# Designing a minibinder against a *Treponema* phosphoesterase

The target is a phosphoesterase from *Treponema* sp.

Target sequence: MPLRNPFTQNETLVFATTEALVELSEKEHSELLVISDSHGRSDILCSIVEEKGKDCDALFFCGDGIRDIAALVERACSSSRFSACVPPVLAFVQGNNDYENCPMVNPKHLSDPEAPCYMEVEIPQQIQINVSGMNVFMAHGHHHGVYGSIAPLCLDAANRGAKTVLFGHTHIAMKGVSNEVYAINPGSCAFPRGGQPPCFARVGITKGKDFPSCRFFRLSSEGSIPYEMIASPW

Starting minibinder: MKVKVDVLAFKLDEYGEPEEELDLPTEEVEAEEIYSYARKILKKIAKEWGVEVDVEDFETVNDIAFYLHKEHRIWVAIFKVN

Modelled complex:
């Protein structure tokens, strides 16, 4: 079967084909898997992708675990079953603990021994993708003072024409609105703060709606369980 | 029916960074009482950092949390777990 994601980096530095990006922008409803701050726990990252990835149109990784993305790519190269779980669009950004480039296993080498065994992947500081007609901006948040306020991050996103911003850094699952931009932090899937369990989010975007849906999930021994926000300082 | 509630609470410095954190245990609350509990715990947390707030002056629990953050650098988030 053809790879659901061939791990080809496009001009926007996303792992997606041009066709996959066009499809994502035109879909009536898209489901995004949003994960962040794995900090070396590639096993946890991959477990979430195995559980939820087939049901999602994109994976957004908000930073601080690019080596865990590299491990994800390596696993996909060695397991067709796992590869089928990886969404056709995979976006990632640098966190404060990431480097601007990362060597990763080159999937082309599996079918062409003349291709290099490893590829050098450029890791952007920020990314913007259109999803079902909505511009989604992603940055880790370490340059935006996100503990104190989401307003600078949301203003940056608004100036770029985005209605949703995805971020990480704080290791706290949360959502809020500022400058008519919805900001979503999935928390840390590995090292949460403030007594939260390990978390991630699913973000739904429907063509023609002005706002995303956001559902948080906590990890448990029996899989992922809904985790609902009822009060926010933002 | 009972639900579990997590509360995260920080006092922020003048630069908006956490300088103090309350370690609050997960509590079980009747589902129909969750918002009255949220008002009560917001008032209690504010008082821990020297702020008296009349939680009945606010239309929603989000308004209270926003007020505490904006006016007093007290950052509180509340989650339903389950």
């Amino acid at each position: 079967m053809p790879l659901r994601n061939p791990f080809t980096q496009n001009e926007t530095l996303v792992f997606a084909t041009t066709e996959a990006l066009v499809e994502l922008s035109e879909k009536e409803h898209s489901e995004l898997l949003v994960i962040s701050d794995s900090h070396g726990r590639s096993d946890i990252l991959c477990s979430i992708v195995e559980e939820k990835g087939k049901d999602c149109d994109a994976l957004f990784f908000c930073g601080d675990g690019i080596r865990d993305i590299a491990a994800l790519v390596e696993r996909a190269c060695s397991s067709s079953r796992f590869s089928a779980c990886v969404p056709p669009v995979l976006a990632f950004v640098q966190g404060n603990n990431d480097y601007e480039n990362c060597p990763m296993v080159n999937p082309k080498h599996l079918s062409d021994p003349e291709a290099p065994c490893y590829m050098e992947v450029e890791i952007p500081q920020q990314i913007q993708i259109n999803v079902s007609g909505m511009n989604v901006f992603m940055a880790h948040g370490h340059h935006h003072g996100v503990y104190g306020s989401i307003a600078p991050l949301c203003l940056d996103a608004a100036n770029r024409g985005a209605k949703t911003v995805l971020f990480g850094h704080t290791h706290i699952a949360m959502k809020g609105v500022s400058n008519e931009v919805y900001a979503i932090n999935p928390g840390s899937c590995a090292f949460p703060r403030g007594g939260q369990p390990p978390c991630f989010a699913r973000v739904g975007i429907t063509k023609g709606k002005d706002f995303p849906s956001c559902r948080f999930f906590r990890l448990s021994s029996e899989g992922s369980i809904p985790y609902e926000m009822i009060a926010s300082p933002w | 029916m009972k639900v579990k509630v997590d509360v995260l609470a920080f006092k922020l410095d003048e630069y908006g960074e956490p300088e103090e954190e309350l370690d609050l245990p997960t509590e079980e609350v009747e589902a129909e009482e969750i918002y009255s509990y949220a008002r009560k715990i917001l008032k209690k947390i504010a008082k821990e950092w020297g702020v008296e707030v009349d939680v009945e002056d606010f239309e929603t629990v989000n308004d209270i949390a926003f007020y505490l953050h904006k006016e007093h650098r007290i950052w509180v988030a509340i989650f339903k777990v389950n």

None of these binders has been made or tested, so every structure and effect on binding is a prediction.

## The binder's helix 2 and strand 4

Step 1 makes the mutation N62Q, which comes out ahead of the starting design in the prediction. From helix 2, both amides hydrogen-bond to the backbone of target S232, but with glutamine, binder Y35 and K80 also settle against target I230. The longer side chain may hold its bond while letting these neighbours sit better. This design becomes the template, the best so far and the basis for further mutations.

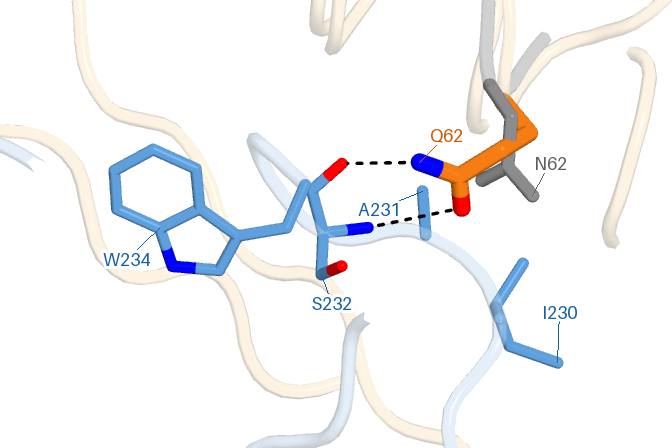
N62Q near target I230, A231, S232 and W234, with the old side chain gray, the new one orange and target residues blue. Here and below, any dashes link polar atoms that lie close in one sampled model; the description keeps to bonds found in a majority of the models.

In step 2, K80R finishes level with the template in the prediction and is not kept. On strand 4, arginine preserves the backbone pairing with target E228 and the contact with target I230. However, the salt bridge to E228 disappears, as does a backbone hydrogen bond between binder G16 and target G148, at no evident net cost.

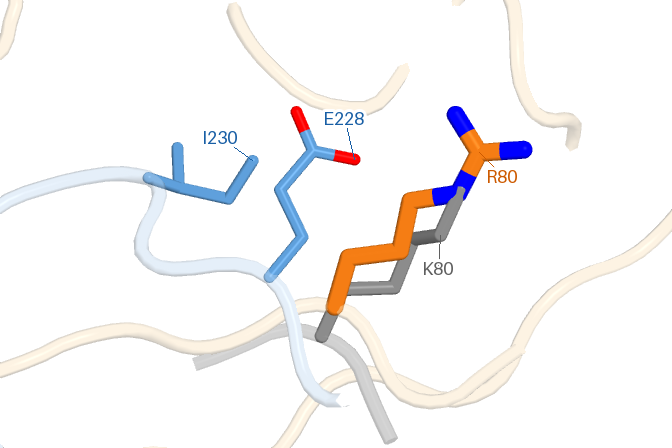
K80R beside target E228 and I230.

Step 3, A77V, comes out far ahead in the prediction. The alanine on strand 4 only grazes target A231, S232 and P233, whereas valine rests against the P233 ring. Valine suits a β-strand, and its extra methyl groups probably fill an underpacked space. Although binder L8 loses touch with target Q196, V77 joins the template.

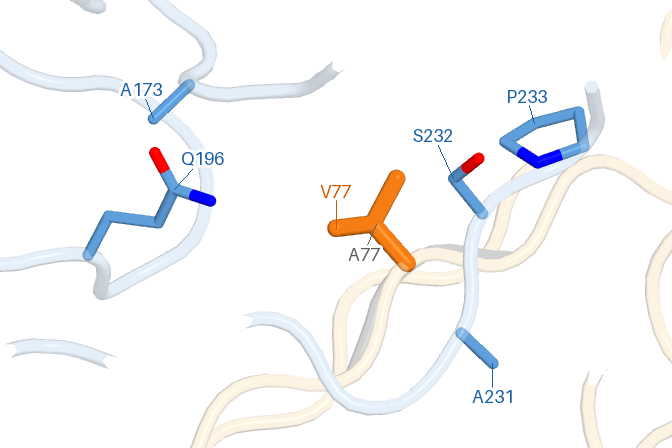
A77V among target A173, Q196, A231, S232 and P233.

With W75F, step 4 moves ahead in the prediction and is carried forward. Tryptophan at this strand 4 position touches target I172 and P233 and hydrogen-bonds to the backbone of target Y147. Phenylalanine gives up that bond, keeps the nonpolar contacts and also meets target W234, while binder L8 shifts from target G194 to R193. The smaller ring may fit this hydrophobic patch more comfortably.

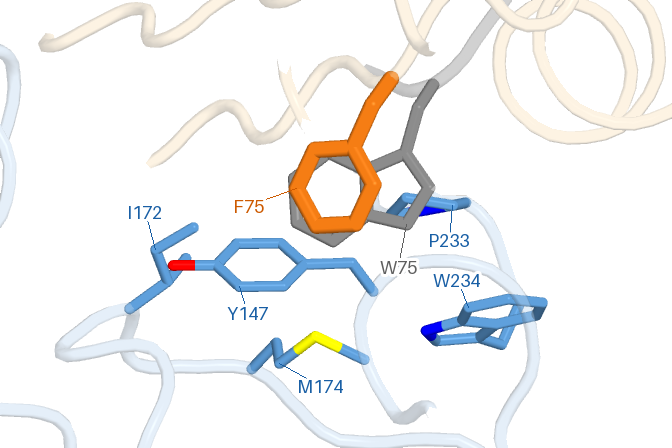
W75F with target Y147, I172, M174, P233 and W234.

## Around target Y227 and I172

The prediction puts step 5, D6F, behind the template, so aspartate stays. On strand 1, D6 hydrogen-bonds to target Y227. Phenylalanine lies against Y227 and target P197 but cannot make that bond, and the added nonpolar contact apparently fails to compensate.

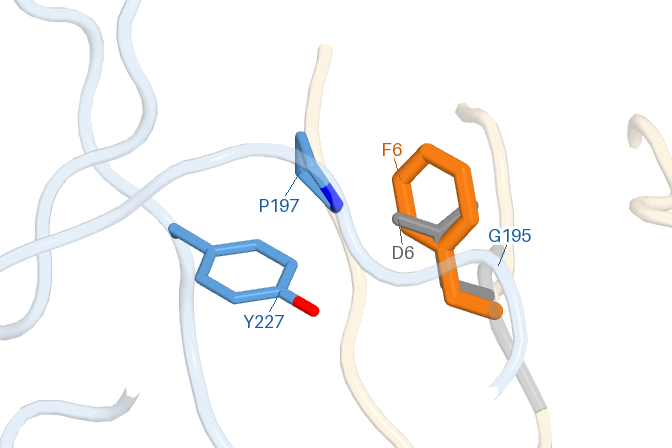
D6F near target G195, P197 and Y227.

V81Q, in step 6, comes out ahead in the prediction and enters the template. Both residues lie against target R218 and Y227 at the end of strand 4. The difference appears next door, where binder N82 gains a hydrogen bond from its backbone to R218 and another to the backbone of target P226. Glutamine may help the binder's C-terminus settle into this arrangement.

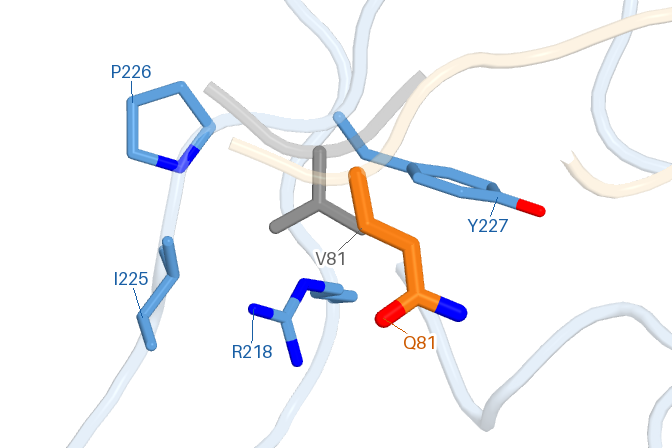
V81Q beside target R218, I225, P226 and Y227.

Step 7 tries L8V and draws level in the prediction, leaving the template unchanged. The shorter strand 1 side chain still touches target I172 but trades target R193 for G194 and Q196. Binder F10 picks up R193, and binder H69 and F75 engage target Y147, so the neighbours seem able to absorb the change.

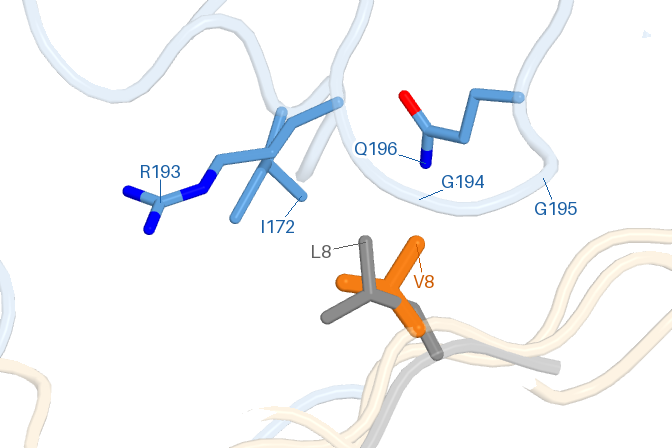
L8V with target I172, R193, G194, G195 and Q196.

## The periphery and helix 1

D57G, in step 8, is neither ahead nor behind in the prediction and is set aside. This loop position has no lasting contact with the target as either residue, which probably explains the indifference.

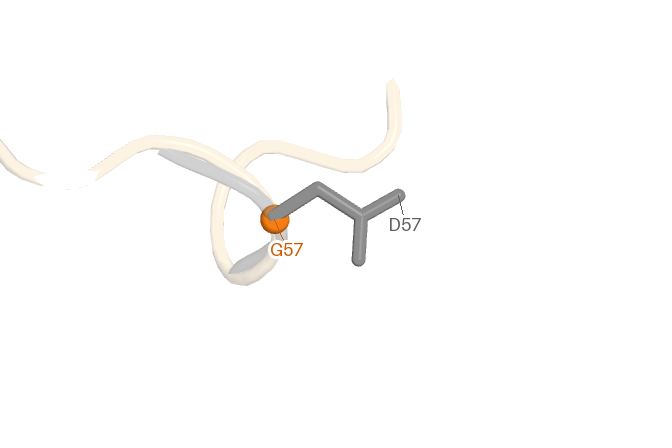
D57G, with no target residue close enough to draw.

For step 9, K2L, the prediction is a tie, and lysine remains. Neither side chain engages the target from this end of strand 1, so the added hydrophobicity has no partner there.

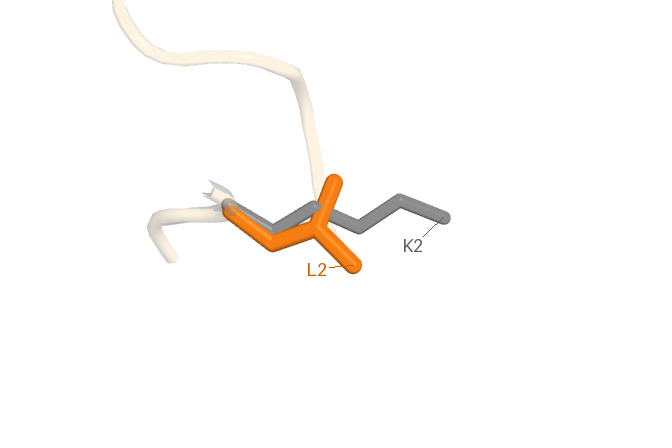
K2L, with no target residue near enough to show.

Step 10 introduces A38M, which falls behind in the prediction and is dropped. Alanine on helix 1 just brushes target I230. Methionine makes fuller contact, but binder Y35 loses its own hold on I230, suggesting that the larger side chain displaces a useful neighbour.

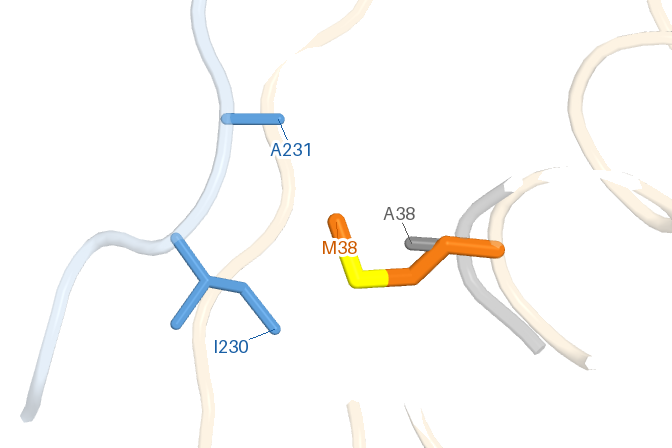
A38M near target I230 and A231.

## The target's C-terminal strand and nearby loops

In step 11, D6E comes out behind in the prediction and is not adopted. Glutamate keeps the hydrogen bond to target Y227, exchanges contact with target G195 for Q196, and adds a salt bridge to target R218. Yet binder Q81 moves from R218 to target I225, binder I34 leaves target I230, and binder V77 leaves target P233. Together with D6F, this suggests that the site prefers a short hydrogen-bonding side chain, as either larger residue may disturb the fit.

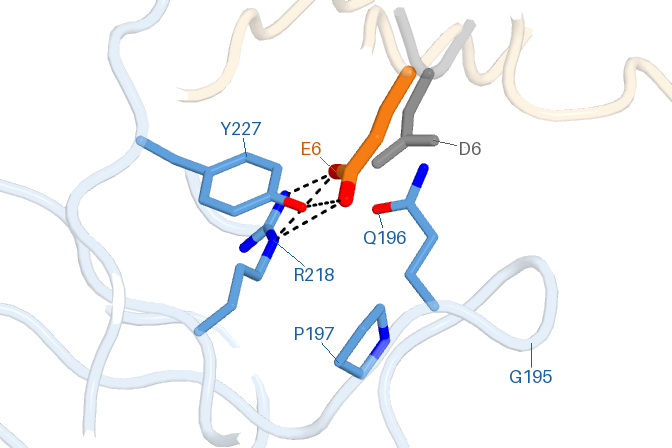
D6E among target G195, Q196, P197, R218 and Y227.

F79A leaves step 12 behind the template in the prediction, and phenylalanine is retained. From strand 4, its ring spans target A173, F216, Y227, E228 and M229, whereas alanine reaches only Y227 and M229. Binder V77 also loses target P233, and new contacts by other binder aromatics apparently cannot make up for the vacated space.

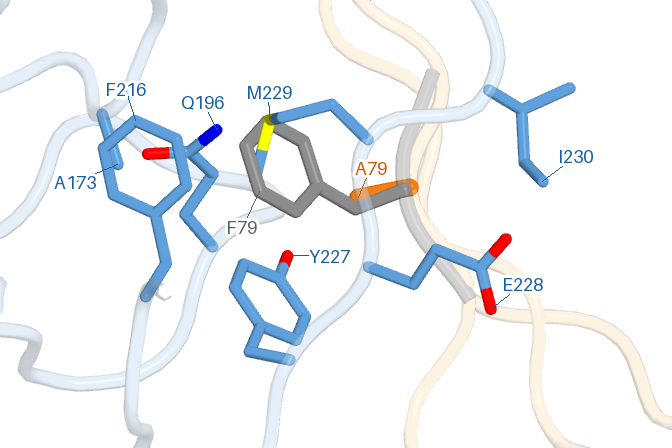
F79A with target A173, Q196, F216, Y227, E228, M229 and I230.

Step 13, F75Y, keeps pace with the template in the prediction without replacing it. Tyrosine preserves the contacts with target I172, P233 and W234 and adds one with Y147. A six-membered ring seems to serve equally well here with or without a hydroxyl.

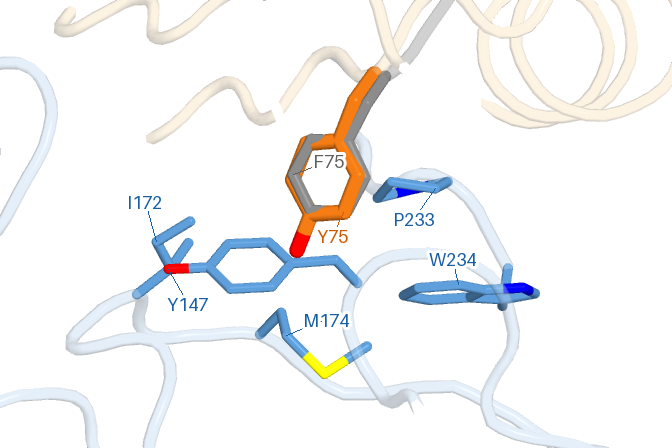
F75Y with target Y147, I172, M174, P233 and W234.

The prediction is also even for P18E in step 14, so proline stays. In this binder loop, proline leans against target Y147, while glutamate instead forms a salt bridge with target R193. One interaction may simply offset the loss of the other.

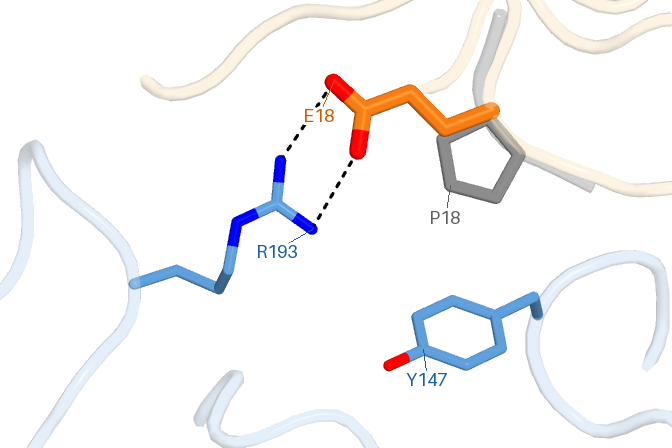
P18E near target Y147 and R193.

Step 15, Q62N, lands far behind in the prediction, and the template keeps glutamine. Asparagine now touches target A231 and makes no hydrogen bond to target S232. The binder shifts on the target, its Y35 loses target I230, and its G16 and H69 lose their bonds to target G148. Asparagine did reach S232 in the starting design, so the intervening mutations may have made the fit more dependent on glutamine's length.

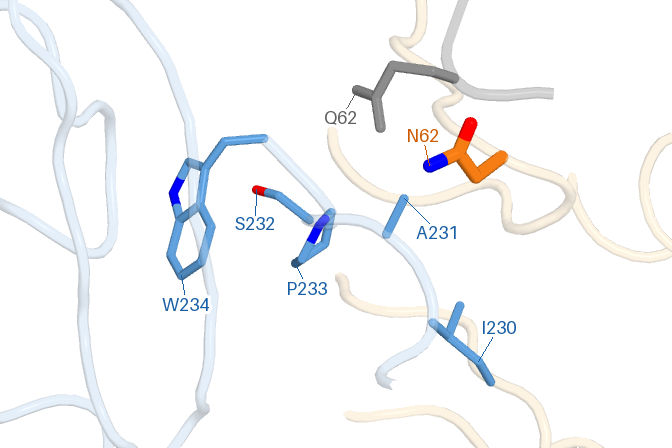
Q62N beside target I230, A231, S232, P233 and W234.

In step 16, Q81I comes out far behind in the prediction and is discarded. Isoleucine still touches target R218 and Y227, but the bond from the backbone of binder N82 to R218 is gone. Binder D6 also loses its packing against Y227, and binder L8 yields target R193 to F10. Valine and isoleucine are both nonpolar and β-branched, and both lack that N82 bond, so glutamine's polarity or flexibility may be what supports it.

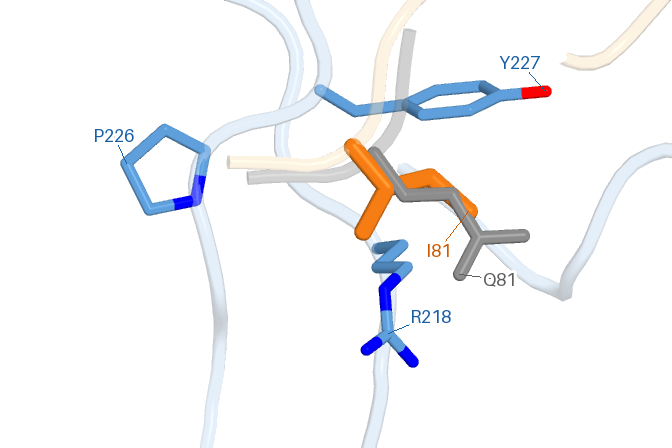
Q81I beside target R218, P226 and Y227.

## The whole interface

The best design carries N62Q/W75F/A77V/V81Q. It comes out far ahead of the starting design in the prediction, and its interface is modelled with confidence.

Final sequence: MKVKVDVLAFKLDEYGEPEEELDLPTEEVEAEEIYSYARKILKKIAKEWGVEVDVEDFETVQDIAFYLHKEHRIFVVIFKQN

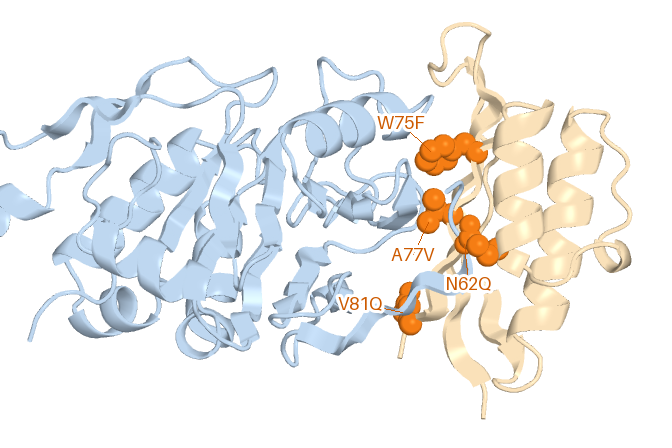
The final complex, with the target pale blue, the binder pale orange and the side chains that differ from the start as orange spheres.

The predictions favor a binder whose strand 4 pairs with the target's C-terminal strand, through backbone hydrogen bonds from binder I78 to target I230 and A231 and from binder K80 to target E228. Along this strand they favor phenylalanine or tyrosine at 75, valine at 77 against target P233, and a large hydrophobic residue such as phenylalanine at 79, reaching target A173, F216 and M229.

Around this core, they favor polar residues of the appropriate length: glutamine at binder position 62 for the backbone of target S232, glutamine at 81 beside target R218, and aspartate at 6 for target Y227. The substitutions tried at binder positions 2, 8, 18, 57 and 80 make little predicted difference.

The predictions argue against larger residues at binder positions 6 and 38, tryptophan at 75, alanine at 77 or 79, asparagine at 62, and β-branched hydrophobic residues at 81. Above all, they favor side chains that fit without dislodging their neighbours, since a new salt bridge or hydrophobic contact does not by itself improve predicted binding.